User: How can a nanobody grip a patch where greasy helical side chains lie beside loops offering hydrogen bonds? The target is a globin-like protein from Basidiobolus meristosporus CBS 931.73.

Target sequence: MSSTCSSVPTLLDLFSERMVEVLVDRFYKYNLRDRNIKHFFKGVNMEHLKSMQTKYLLHVLGGKQYNGRSMRAAHKRLLDFKDKHFDSILKNLTKAMKDIKLSDPIIKLVLSSAESTRDEVLGR

Starting nanobody: EVQLVESGGGLVQPGRSLTLSCAASGFTVDDWQLGWYRQAPGKQRELVAAVYAIFTYYADSVKGRFTISRDNAKNSIYLQMNSLRPEDTALYYCAASDLSRNRLYWGQGTQVTVSS

In silico complex, binder last:
Amino acid sequence: MSSTCSSVPTLLDLFSERMVEVLVDRFYKYNLRDRNIKHFFKGVNMEHLKSMQTKYLLHVLGGKQYNGRSMRAAHKRLLDFKDKHFDSILKNLTKAMKDIKLSDPIIKLVLSSAESTRDEVLGR
Amino acid sequence: EVQLVESGGGLVQPGRSLTLSCAASGFTVDDWQLGWYRQAPGKQRELVAAVYAIFTYYADSVKGRFTISRDNAKNSIYLQMNSLRPEDTALYYCAASDLSRNRLYWGQGTQVTVSS
């Protein structure tokens, strides 16, 4: 008999790492093909970018602590990045989430979190 | 109203198979996280198998023996249990979750007893 008591975990915590990995791969497939924003990714270390996005989404979905730079610092070099480009990012993130059949509540959670970063990302 | 109704439990001999069913109402099984938990006497409830979106999970103790599946037309989930062992004896619960409430909804449970 175990001496350790634990709460029953939520089902989301079980899938977070694999779900985020697949989501990030689909997300960047769309971003790199999107005429409005693909130029922002030229010359970018994609391994590093995917790693940072993975950490952020694990924080949003699984409650993992986010150890990266602030959203403003992480996006400081995005010259000429505007609201319309942010909107394209959100659209591509939505497409990626729908491709892997995430439910509407999870999609809303992720998009709400991403939307809250808009002003930091844009430097305003 | 969210409801989960399990069925299919029973007494079976070791090595045999059993299929548990869970009929869901109040939500669409494709939209929520769904799982099977079990609780043996004197033990804490544990997750056995789960499904969400395109993803599945199995506890190490049941990998290769149990299979979770969904049937959208019947708004139901199933647990196919093969090669049953005495240690699989437990009350099995269907569970469902959405993110907006951060909680699990439970069925009443169905008893599985594996005994010679």

Reply: It has to cover nonpolar surface without crowding it or leaving buried polar groups unpaired. Every structure and binding effect here is computed, not measured. Numbering runs sequentially along each chain, without an antibody scheme.

User: Would Y52S, in CDR2, hurt the binder's grip?

Reply: Yes, it is predicted to weaken binding. The tyrosine rests against target F15, M19 and L102 and hydrogen-bonds to S103, including its backbone. Serine keeps a hydroxyl but probably lacks the reach, and the variant cannot be placed reliably.

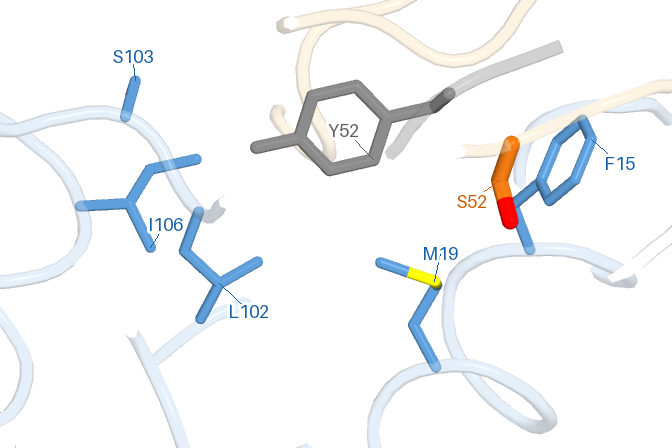
Y52S, with the old side chain gray, the new one orange, and target F15, M19, L102 and S103 blue. In every panel, a dashed line is a polar contact in that particular model; only those that persist from model to model count as bonds in the text.

User: Does I54Y, in the same loop, improve recognition?

Reply: No, predicted recognition worsens. Isoleucine lies against target I100 and K101. A long ring with a polar tip may fit poorly there, though no dependable pose emerges to confirm that.

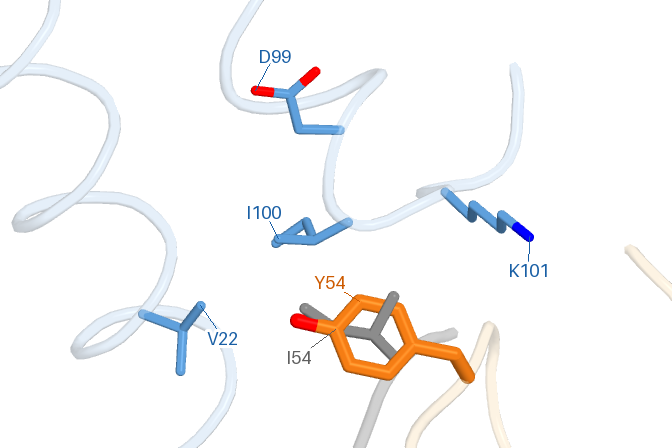
I54Y with target V22, D99, I100 and K101.

User: In which direction does T56F push binding?

Reply: Nowhere; predicted binding stays put, so threonine stays. This CDR2 residue only grazes target F15 and R18, and phenylalanine merely brushes F15, apparently burying little extra surface. Binder W106 loses its contact with target V8 at no evident cost.

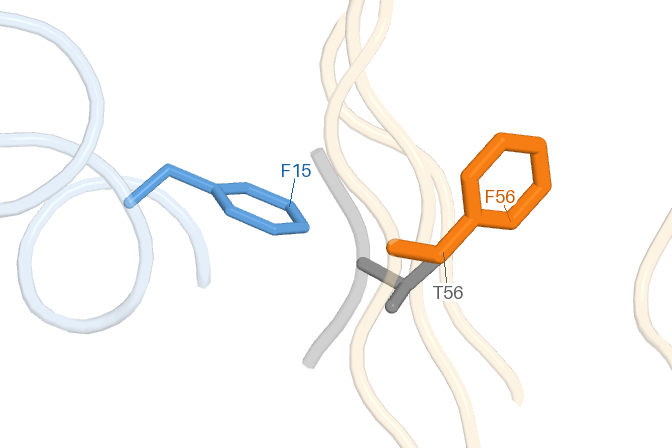
T56F with target F15.

User: Should I prioritize I54N with Y57V?

Reply: No, deprioritize the pair; computed binding falls. Binder I54 normally meets target I100 and K101, while binder Y57 covers target L14 and F15. Both mutations remove nonpolar surface, but the new pose is uncertain and neither can be blamed alone.

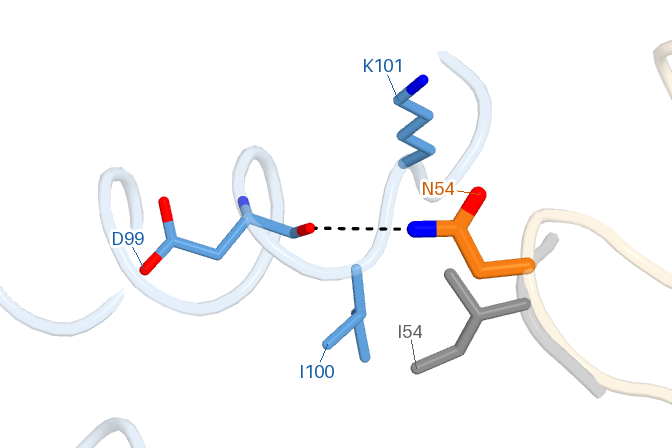
I54N with target D99, I100 and K101.

User: Does A53L weaken or strengthen the grip?

Reply: It weakens the predicted grip. This CDR2 alanine nestles against target K101 and L102. Leucine may be too large for that space, although the model offers no trustworthy arrangement to inspect.

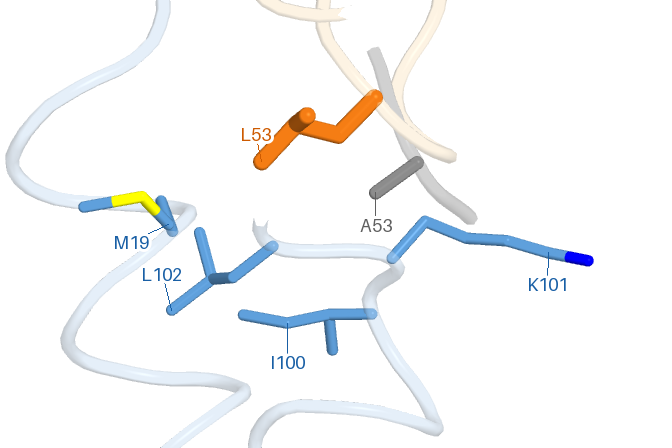
A53L with target M19, I100, K101 and L102.

User: Would I54W hurt the binder's hold?

Reply: Yes, binding is expected to weaken. Isoleucine's fit against target I100 and K101 gives way to an unresolved pose. As with tyrosine, a broad ring seems a poor substitute for a compact, branched side chain.

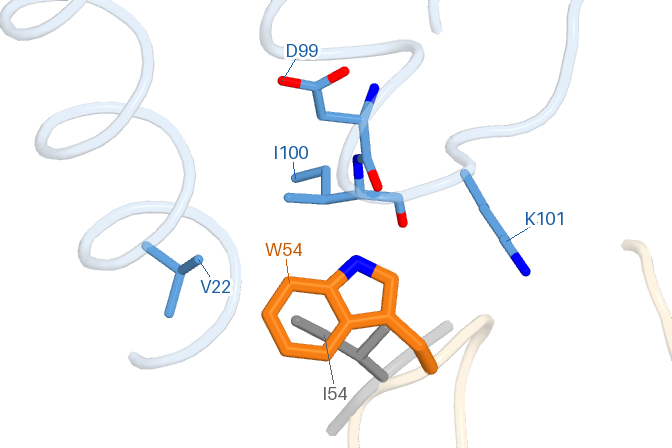
I54W with target V22, D99, I100 and K101.

User: Does Y52I confer better recognition?

Reply: No, modelled recognition worsens, and the variant's placement is unclear. Isoleucine is greasy enough for target F15, M19 and L102, but has neither a flat ring nor a hydroxyl to offer S103. Hydrophobicity alone appears insufficient.

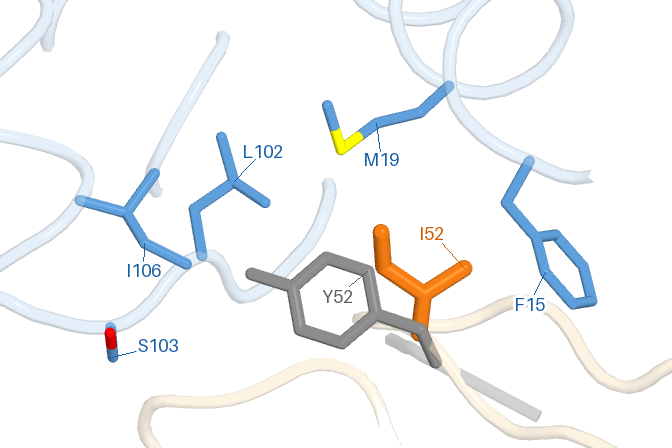
Y52I with target F15, M19, L102 and S103.

User: Which way does Q33A, in CDR1, move binding?

Reply: Sharply upward in the prediction, so this variant replaces the start as the running best. Glutamine touches target L11 and L12 and hydrogen-bonds to the L12 backbone. Alanine gives up that bond and sits against L11 and F15.

Binder L99 also trades target I106 for L11, while binder Y57 leaves target F15. A plausible reading is that a small methyl group lets the greasy surfaces settle together, whereas glutamine's hydrogen bond does not repay the cost of burying its larger, polar side chain.

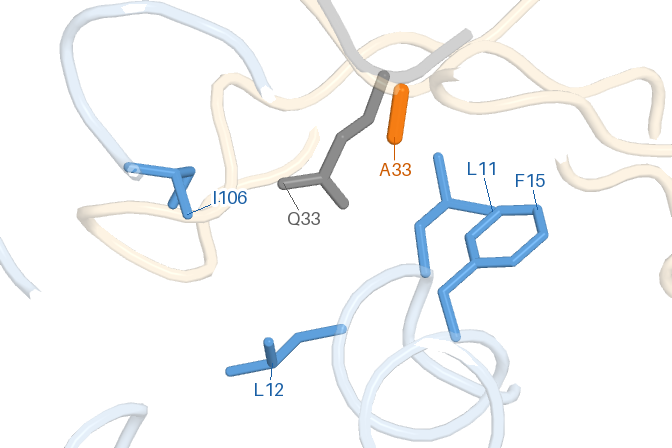
Q33A with target L11, L12, F15 and I106.

User: On that background, should I prioritize Y52L with N102R?

Reply: No, predicted binding falls steeply. Leucine keeps target F15 and M19 but loses L102 and the S103 hydrogen bonds. In CDR3, asparagine leans on target L12, whereas arginine only skims L61 and G63. The binder shifts, undoing the contacts gained with Q33A. This step cannot apportion the loss between the mutations.

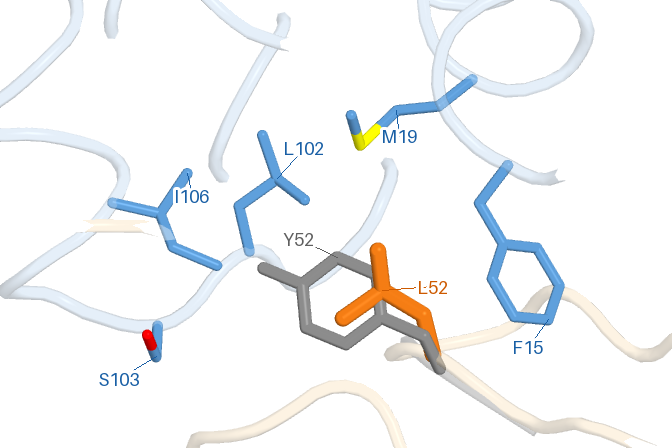
Y52L with target F15, M19, L102 and S103.

User: Do S100L and L104I together, both in CDR3, weaken or strengthen the grip?

Reply: They strengthen the computed grip and join Q33A in the running best. Serine hardly reaches target I106, while leucine spreads over P105, I106 and L109. At binder position 104, contact moves from target L11 to T10. Covering more nonpolar helix is a reasonable explanation, but neither mutation is tested alone, so the credit belongs to the pair.

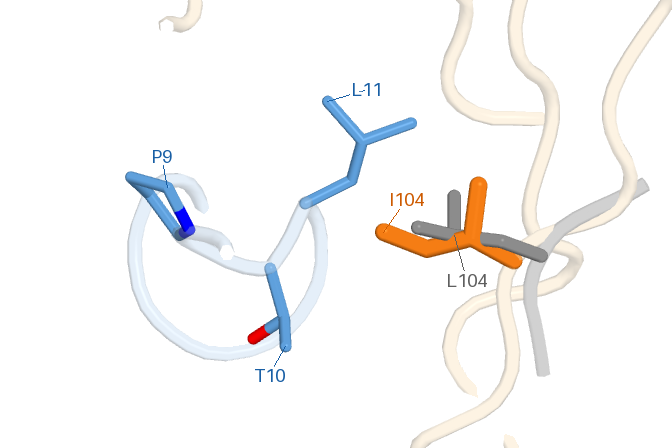
L104I with target P9, T10 and L11.

User: Would A50V hurt the grip?

Reply: Yes, it is predicted to weaken binding. This CDR2 alanine touches target F15, and valine adds L11, while binder I54 gains a backbone hydrogen bond with target I100. However, binder A33 loses target F15 and binder I104 loses target T10. The added bulk may disturb more packing than it supplies.

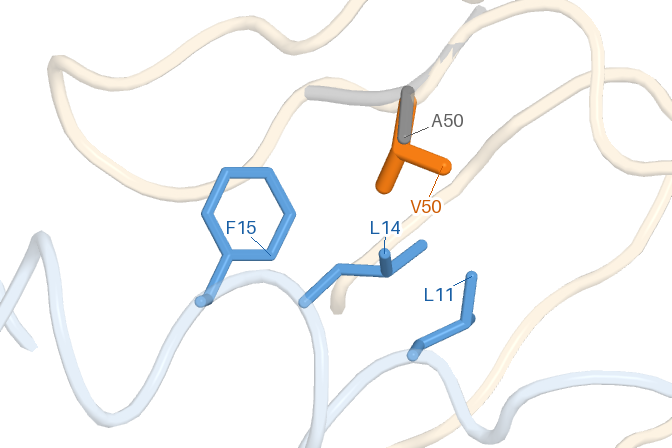
A50V with target L11, L14 and F15.

User: Does D31N with I54G improve recognition?

Reply: No, predicted recognition is much worse. Either residue at CDR1 position 31 only grazes target S103. Glycine loses target K101 and scarcely meets I100. Binder Y52 and A53 also lose target L102, and framework Y37 loses target L11. The contacts point toward glycine, though this step does not isolate it.

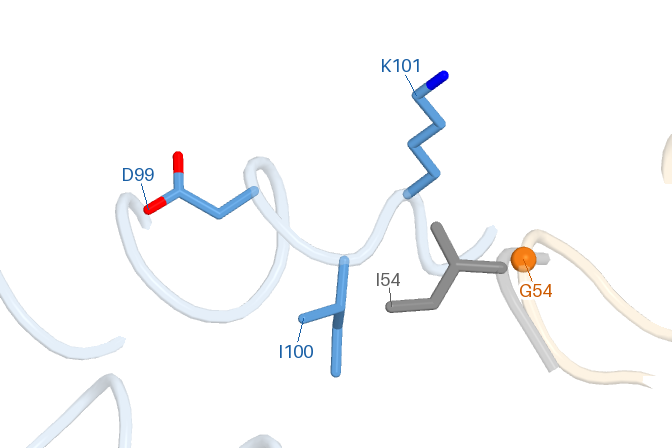
I54G with target D99, I100 and K101.

User: In which direction does Y52S push binding in the present running best?

Reply: Steeply downward, by prediction. Tyrosine's packing on target F15 and L102 and its bonds to S103 shrink to a faint touch on F15. The binder shifts, with framework Y37 moving its hydrogen bond from the backbone of target P9 to that of L11, and binder A50 leaving target F15. This suggests that Y52 helps position the whole interface.

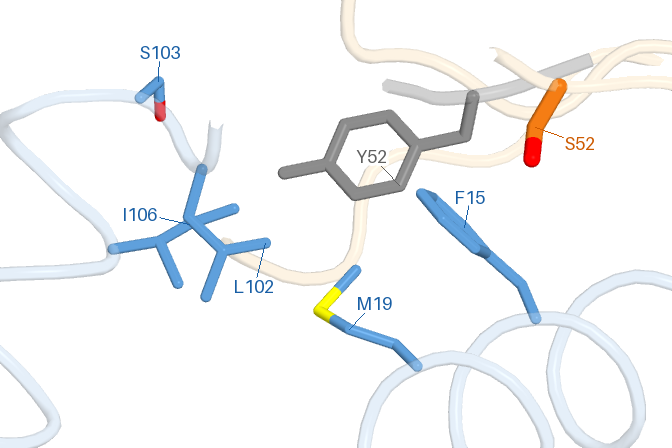
Y52S with target F15, M19, L102 and S103.

User: Should I prioritize I54G alone?

Reply: No, expected binding drops greatly, even without D31N. Where isoleucine meets target I100 and K101, glycine holds no lasting contact, and binder A53 loses target L102. Removing the side chain probably both uncovers that surface and loosens CDR2.

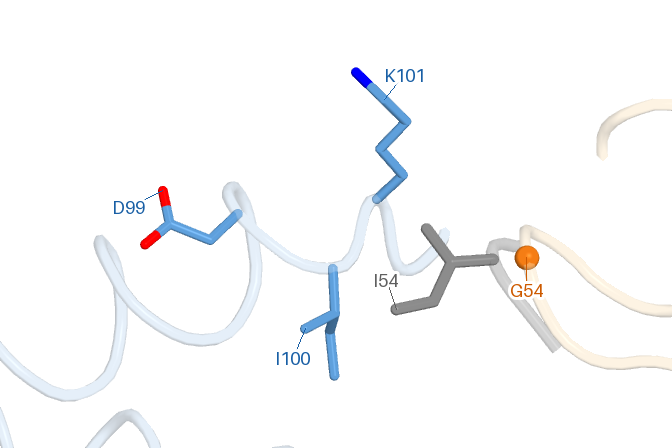
I54G with target D99, I100 and K101.

User: Does I54A with F55I weaken or strengthen the hold?

Reply: It greatly weakens the modelled hold. Alanine keeps target I100 and adds a backbone hydrogen bond to it, but loses K101. At binder position 55, isoleucine retains target F15, R18 and M19 but lacks phenylalanine's reach to V22 and I100. Although binder L99 picks up target F15, shrinking both neighbors seems to sacrifice too much coverage. Their separate costs are unknown.

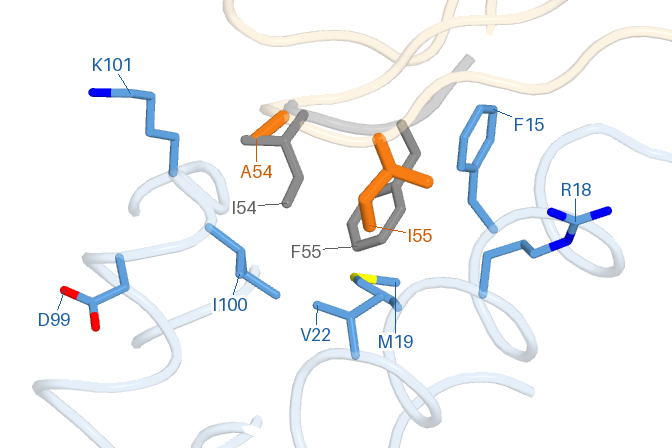
I54A and F55I with target F15, R18, M19, V22, I100 and K101.

User: Would L34M hurt the grip?

Reply: No, predicted binding holds steady, and the running best is unchanged. Leucine and methionine at this CDR1 position both just brush target L11, so the exchange probably alters little at the interface.

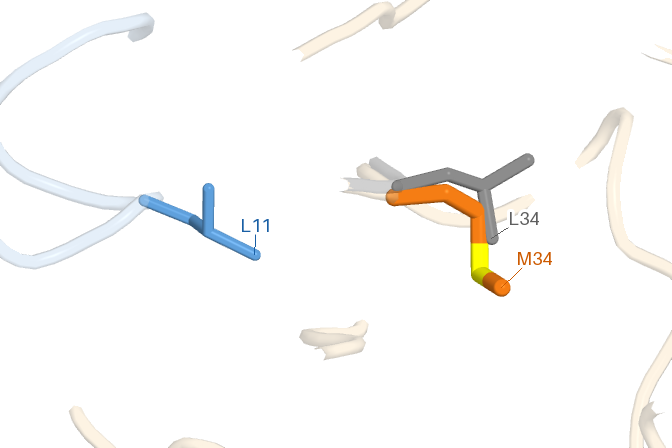
L34M with target L11.

User: Which design comes out best overall?

Reply: The one carrying Q33A, S100L and L104I. It is predicted to bind far better than the start, with moderate confidence in the modelled interface.

Its sequence: EVQLVESGGGLVQPGRSLTLSCAASGFTVDDWALGWYRQAPGKQRELVAAVYAIFTYYADSVKGRFTISRDNAKNSIYLQMNSLRPEDTALYYCAASDLLRNRIYWGQGTQVTVSS

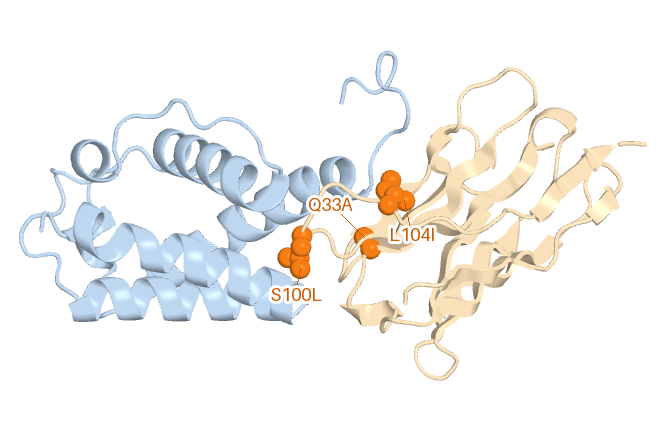
The final complex, with the target pale blue, the binder pale orange, and side chains that differ from the start as orange spheres.

User: What does this target want from a binder?

Reply: The predictions favor closely fitted nonpolar side chains, centered on CDR2. Binder Y52 supplies a ring for target F15 and L102, plus hydrogen bonding to S103. Binder I54 supplies a medium, branched side chain for target I100 and K101. Aromatic binder F55 spans target F15 to I100, though it is only changed as part of a pair.

They also favor small alanines at binder positions 33, 50 and 53, and the CDR3 pairing of L100, against target P105, I106 and L109, with I104, against target T10. Binder L99 covers target L11 and L12, and framework Y37 bonds to the target P9 backbone, but neither is varied.

They disfavor replacing binder Y52 with serine or an aliphatic residue, putting glycine or a large ring at 54, enlarging 50 or 53, and keeping glutamine at 33. At the fringe, the mutations tried at binder positions 34 and 56 offer no predicted gain.